Mutating a nanobody against an M67 family metallopeptidase

A leucine on a helix of the target, an M67 family metallopeptidase from Halodesulfurarchaeum sp., offers a hydrophobic foothold between glutamates. Together with nearby proline-bearing loops, it forms the site that this nanobody (VHH) faces. Every structure and every effect on binding described here comes from computation, not measurement.

Target sequence: MQLAASVRESIVEHALEAAPKEACGLLGGRTGPPATVQDSIRTPNVASTPTRRFEIDPEALLAGRETFIEKGVELIGFYHSHPNGPNEPSATDLDTARWTDTYTVIVSLSGSEPEIGAWLFTGEAFEPKQIAVQTKPTDGDST

Starting nanobody: EVQLVESGGGLVQAGGSLRLSCVASGIILSKVLVAWYRQPPGNERDWVATIAGSVTAYADSVKGRFTVSRDNAKNTLYLQMNSLEPEDTATYYCWDNKNDIWGQGTLVTVSS

Co-folded model of the target and the binder:
């Protein structure tokens, strides 16, 4: 998965700001290959226990998807943070996942530095994905 | 026992500067995520700045004016506050994410 550096910075900043609550939001881009995340949109966490769970506001989800369409990108996934857990899907994440063939980016704040993991939800499991952070946009694909 | 002790608050005129300190015991600050929060009078506690390893992040309202830093040898977190405004008046707290521990707070009053 290709991840724009500006998107990485934005989702890490959201995770830090929201702690000890879980941050969540939308990922916009292209499914690939390779999958490319080019944009993100923060969404409110409307879970009843936001320090232990996340729930994306359904209205914010619909509005964010429309925003991506206007920008010429697809809603390809979601992100959330684990303030006190690893950058891996929890049992709760697996039980509540509903969007087959979407990417999941998880930011862990449990260590000394923010750590990011990427996953593909297959409908039954999360498959780990390698992250390549792009520090600059390329003007072409010839290089 | 984990303890966080803030200091350096006081009365300062608008446009002035102040440096807050948070001394930690019972934890090693370089190994945890630590943050500054503030609570304005009669309001909720607001995030100000975080340091986590090599990463720093700031609330929009303080970007370019405030700097968070850490002295690992002294196990101390700092908040350098420049170009202070009356809206910066609050009790400032440091917070340790790992243990969910807050300091007692230090009051900053910015007069016009």
């Amino acid at each position: 998965m290709q991840l724009a550096a500006s998107v990485r910075e934005s989702i890490v900043e959201h995770a830090l700001e929201a702690a000890p609550k879980e941050a969540c939001g939308l990922l916009g881009g292209r499914t690939g290959p390779p999958a490319t995340v080019q944009d993100s949109i923060r969404t409110p966490n409307v879970a009843s226990t936001p320090t232990r769970r996340f729930e994306i506001d359904p209205e914010a989800l619909l509005a964010g998807r429309e925003t991506f369409i206007e920008k010429g990108v697809e809603l390809i996934g979601f992100y959330h943070s684990h303030p006190n857990g690893p950058n891996e899907p929890s049992a709760t994440d697996l039980d509540t996942a509903r969007w087959t063939d979407t990417y999941t980016v998880i930011v862990s704040l449990s260590g000394s530095e923010p750590e990011i993991g990427a996953w593909l939800f297959t409908g039954e499991a999360f498959e780990p994905k390698q992250i390549a952070v792009q520090t600059k946009p390329t003007d072409g694909d010839s290089t | 026992e984990v303890q966080l002790v803030e200091s350096g608050g006081g009365l300062v005129q608008a446009g002035g500067s102040l440096r807050l300190s948070c001394v930690a015991s019972g934890i090693i600050l370089s190994k945890v995520l630590v943050a500054w929060y503030r609570q304005p009078p009669g309001n909720e506690r607001d995030w100000v700045a975080t340091i986590a390893g090599s990463v720093t992040a700031y609330a929009d309202s303080v970007k370019g004016r405030f700097t968070v830093s850490r002295d690992n040898a002294k196990n101390t977190l700092y908040l350098q506050m420049n170009s202070l405004e009356p809206e910066d008046t609050a009790t400032y707290y440091c917070w340790d994410n790992k243990n969910d521990i807050w300091g007692q707070g230090t009051l900053v009053t910015v007069s016009s």

Numbering runs sequentially along each chain, without an antibody scheme. The leucine is the target's L16, initially covered by the binder's L33 in CDR1 and T50 in CDR2. More of CDR2 lies along the target's S112 to P114, while CDR3 meets its A19, P20, P83 and L109. In the framework, the binder's Y37 hydrogen-bonds to the backbone of target A19, W47 rests on target E17, and K63 forms a salt bridge with target E13.

Each candidate carries a mutation in the binder and is compared with the reference, the best design so far, which is initially the starting nanobody.

The first candidate, W95->L, replaces a CDR3 tryptophan that lies against the target's A19 and P20. Predicted binding is reduced, and the candidate has no reliable placement on the target. Proline rings pack well on aromatic faces, and leucine probably cannot supply the same broad, flat surface.

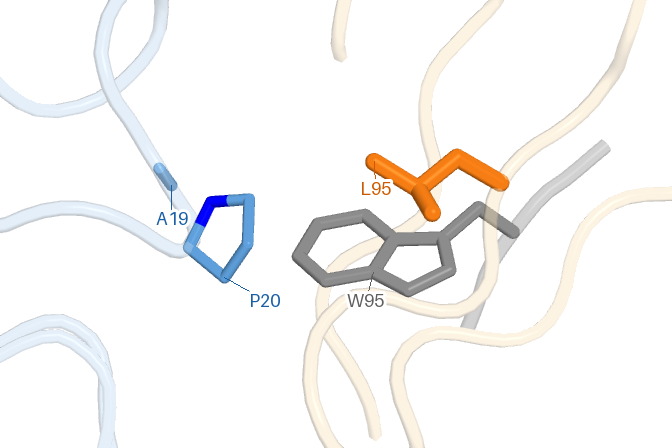
W95->L beside the target's A19 and P20, with the old side chain in gray, the new one in orange and target residues in blue. In every panel, a dashed line is a polar contact in that particular model; the text follows the consensus of the predictions, so the two can differ.

S54->Q lengthens a CDR2 serine that only grazes the target's E113. The mutation is predicted to be harmful and leaves the binding mode uncertain. With so little contact to begin with, the interface offers no clear explanation.

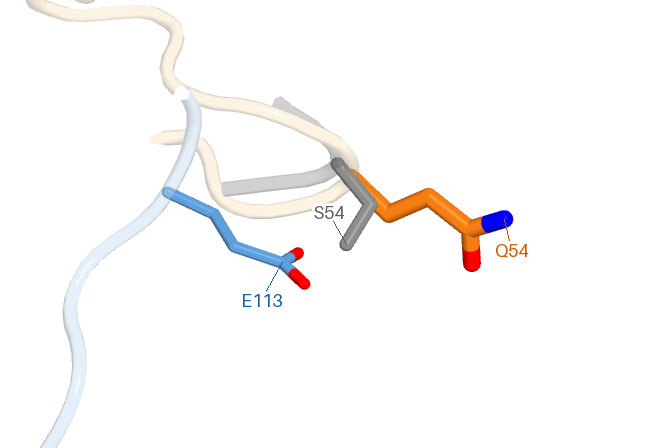
S54->Q with the target's E113.

In CDR2, T50 rests on the target's L16, and T50->L makes it larger and fully nonpolar. The modelled interface deteriorates, with no dependable arrangement of the chains. Pairing leucines is chemically reasonable, but threonine may already fill the available space.

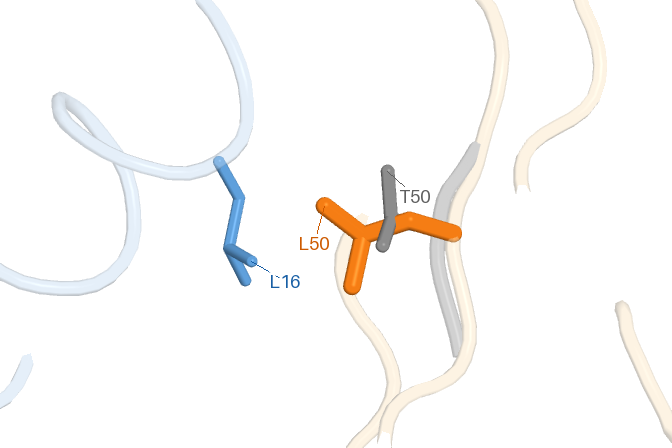
T50->L, laid onto the reference pose, with the target's L16.

G53->P alters a CDR2 glycine whose backbone hydrogen-bonds to the backbone of the target's S112. Predicted affinity is lower, and the nanobody's position becomes doubtful. Proline has no amide hydrogen to donate and restricts backbone angles, either of which could disrupt this pairing.

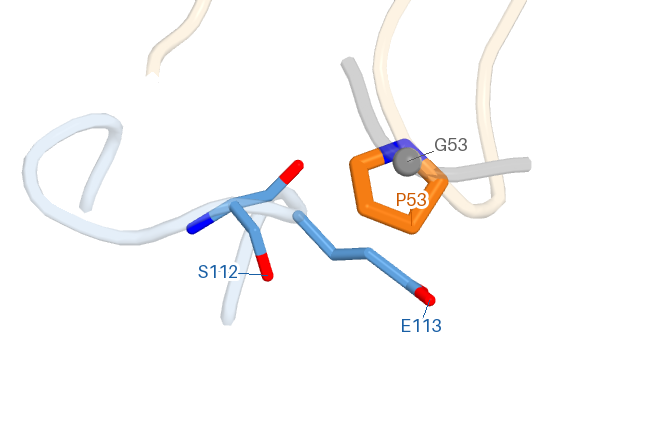
G53->P, superimposed on the reference pose, with the target's S112 and E113.

Next comes V55->L, at a CDR2 valine in contact with the target's P114. The change is predicted to be damaging, and it yields no trustworthy complex. Leucine reaches farther and branches farther from the backbone, so a compact residue may fit here more easily.

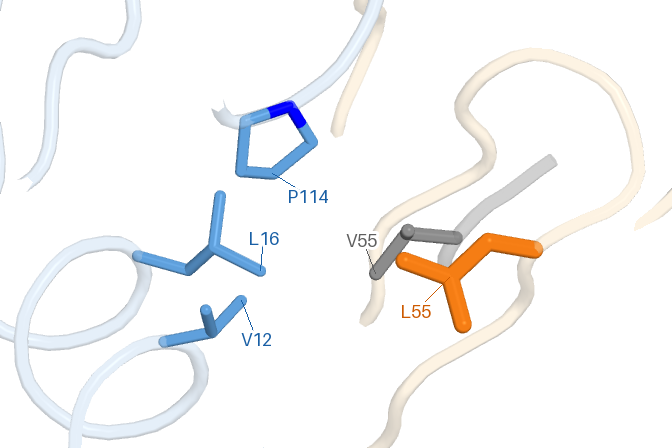
V55->L among the target's V12, L16 and P114.

A57->R puts a long, positive side chain where a CDR2 alanine just brushes the target's L16. Predicted binding is reduced, and no convincing pose emerges. Although the target's helix carries glutamates that could attract arginine, its bulk may be hard to accommodate so close to that helix.

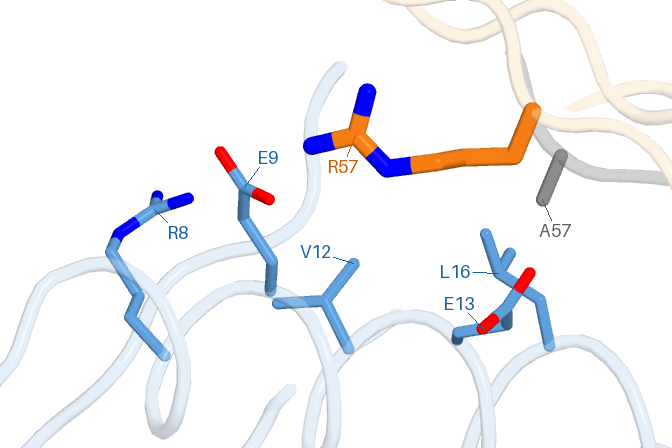
A57->R facing the target's R8, E9, V12, E13 and L16.

W95->F exchanges the tryptophan over the target's A19 and P20 for a smaller aromatic residue. Predicted affinity falls, and the docking is unreliable. Taken with the leucine result, this suggests that neither hydrophobicity nor aromaticity alone is enough, and that the full size of the indole ring matters.

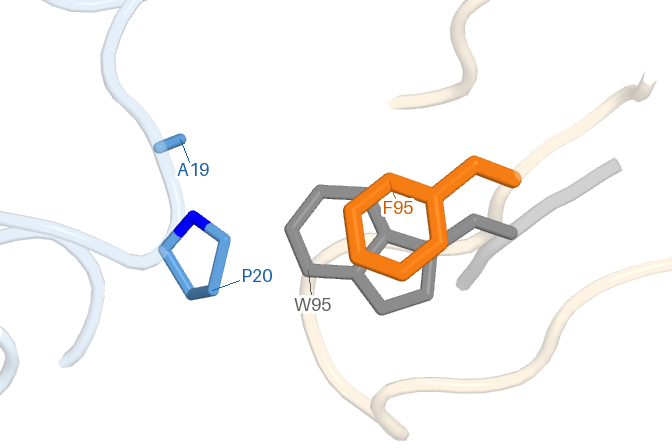
W95->F next to the target's A19 and P20.

The CDR1 residue L33 touches the target's L16 and L109, and L33->F replaces it with a ring. This is predicted to be harmful, with the complex poorly defined. The position stays hydrophobic, so the likely difficulty is shape, since a rigid ring may not settle against both leucines.

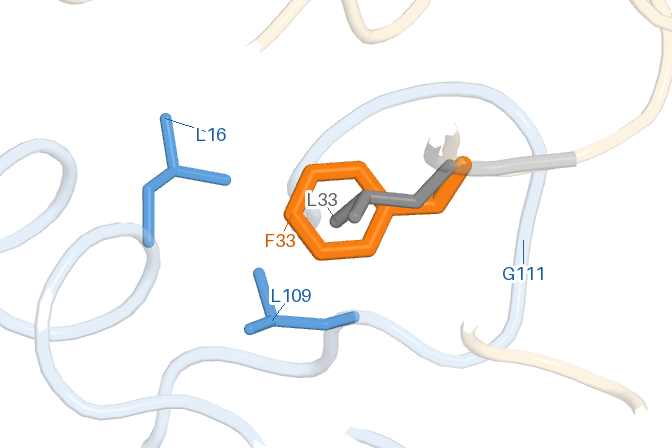
L33->F near the target's L16, L109 and G111.

In CDR3, N97 hydrogen-bonds to the backbone of the target's P83 and L109. N97->D keeps its shape and adds a negative charge. The modelled interface deteriorates, and the candidate finds no clear seat on the target. Aspartate cannot donate hydrogen bonds to backbone carbonyls, and its charge is probably costly to bury in these largely nonpolar surroundings.

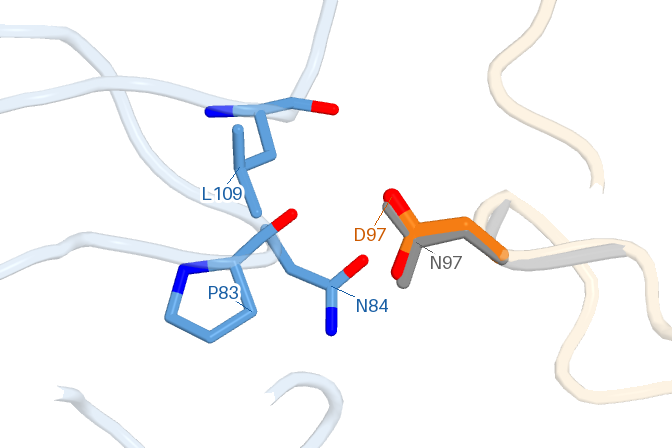
N97->D, overlaid on the reference pose, with the target's P83, N84 and L109.

N97->G removes the side chain that makes those bonds to the target's P83 and L109. Predicted binding is reduced, again without a credible pose. Glycine presumably leaves the space empty and loosens the loop, offering nothing in exchange for the lost bonds.

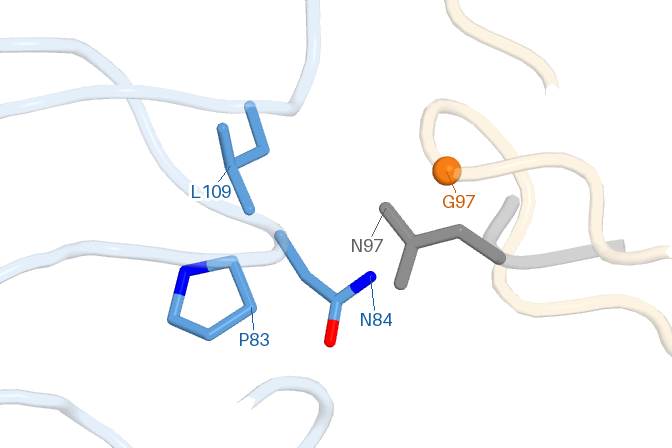
N97->G with the target's P83, N84 and L109.

N97->L swaps the same hydrogen-bonding asparagine for a hydrocarbon side chain of similar size. Predicted binding is improved, and this candidate becomes the reference. The leucine nestles against the target's A19, P20, P83 and L109. Read together, the variants at this position suggest that the space needs filling, and that nonpolar packing can more than replace the hydrogen bonds.

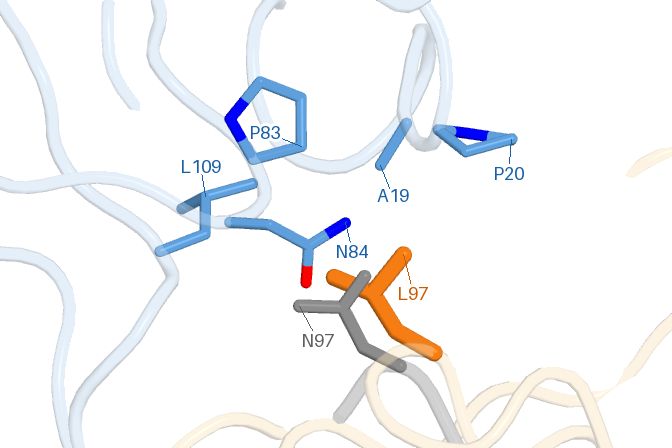
N97->L among the target's A19, P20, P83, N84 and L109.

With L97 in place, V55->T turns a methyl group of the valine on the target's P114 into a hydroxyl. The mutation is predicted to be advantageous and is carried forward. Threonine keeps the P114 contact and hydrogen-bonds to the target's E113, while the binder's A57 now packs against the target's E13. Unlike leucine, threonine preserves valine's compact shape, which probably lets it add a polar contact without crowding.

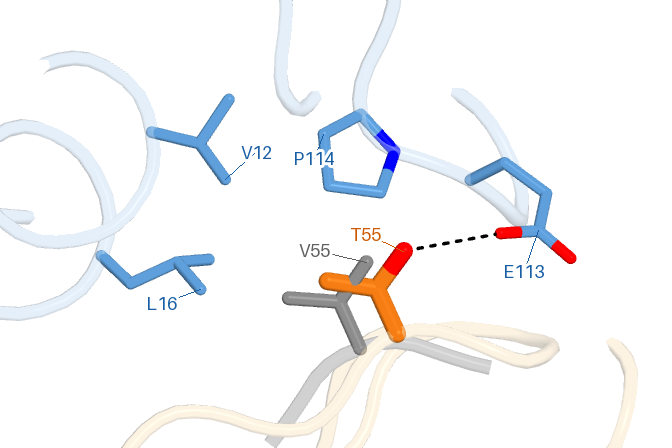
V55->T with the target's V12, L16, E113 and P114.

The reference now holds L97 and T55. On this background, T50->F puts an aromatic ring in place of the threonine on the target's L16. Predicted affinity is much lower, and the chains have no well-defined fit. As with leucine at this position, a lack of room is the likely cause.

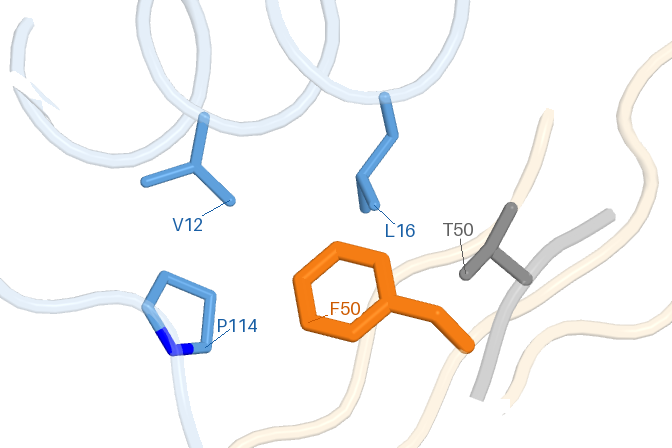
T50->F near the target's V12, L16 and P114.

T50->Y replaces that same contact with the target's L16 by a ring bearing a hydroxyl, a group threonine also has. The modelled interface deteriorates sharply, and the pose cannot be trusted. A hydroxyl so far from the backbone appears to be no remedy. Every replacement tried here is larger than threonine, which points to a tight space over the helix.

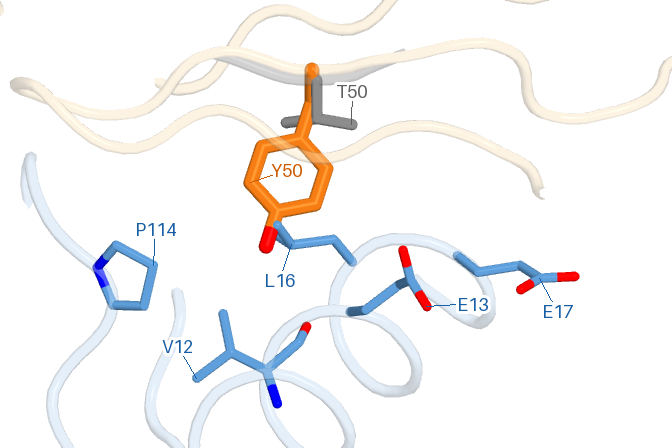
T50->Y, placed in the reference pose, with the target's V12, E13, L16, E17 and P114.

T55->F replaces the threonine that hydrogen-bonds to the target's E113 and touches its P114. This is predicted to be harmful. Phenylalanine still meets P114 and reaches the target's V12, but the hydrogen bond is gone. The extra packing seemingly does not repay that loss, and the earlier leucine result also argues against bulk here.

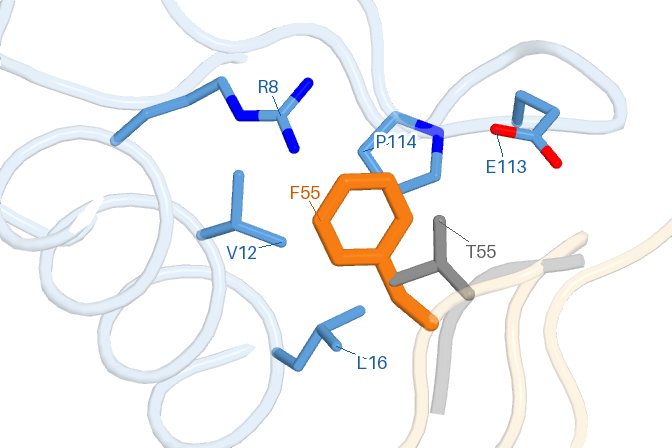
T55->F amid the target's R8, V12, L16, E113 and P114.

A52->L extends a CDR2 alanine that sits against the target's P114. Predicted binding is greatly improved, and the candidate takes over as the reference. The leucine spans the target's L16, L109, S112, E113 and P114, probably filling a hollow between helix and loop that alanine left open. Its neighbours adjust as well. The binder's A57 gains contact with target L16 while L33 loses it, and the binder's L97 leans on target P83 and leaves L109. The binder's D60 also no longer lies close to the like charge of target E13, which may contribute.

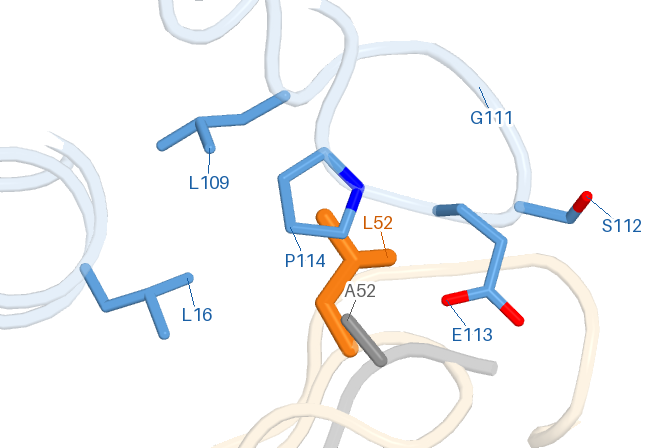
A52->L surrounded by the target's L16, L109, G111, S112, E113 and P114.

The best design overall carries A52->L/V55->T/N97->L. Its predicted binding is greatly improved over the start, and its interface is modelled with confidence.

Final nanobody: EVQLVESGGGLVQAGGSLRLSCVASGIILSKVLVAWYRQPPGNERDWVATILGSTTAYADSVKGRFTVSRDNAKNTLYLQMNSLEPEDTATYYCWDLKNDIWGQGTLVTVSS

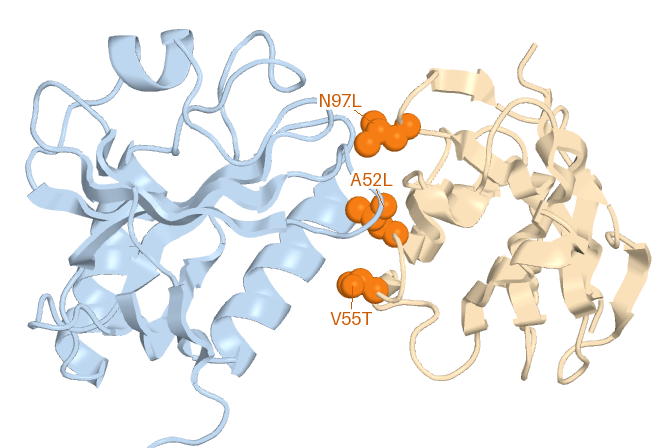
The whole final complex, with the target in pale blue, the binder in pale orange and the side chains that differ from the start as orange spheres.

The predictions favor a binder that covers the target's L16 and neighbouring prolines with nonpolar side chains of well-matched size. Leucine suits binder position 52, where it bridges the target's helix and its L109 to P114 loop, and position 97, against the target's P20 and P83. Tryptophan is preferred at 95, over target P20, and leucine at 33, against target L109. The framework's W47 remains on target E17.

Around this core, the predictions favor small binder residues: threonine at 50 on target L16, threonine at 55 by target L16 and P114, and alanine at 57 against the helix. Glycine at 53 and serine at 54 keep CDR2 close to the target's loop, where their backbone hydrogen-bonds to S112 and E113, respectively.

The changes to avoid, by these predictions, are added bulk at binder positions 33, 50, 54, 55 and 57, proline at 53, a smaller side chain at 95, and a negative charge or missing side chain at 97. Greater hydrophobicity is predicted to help only where the target appears to have room for it.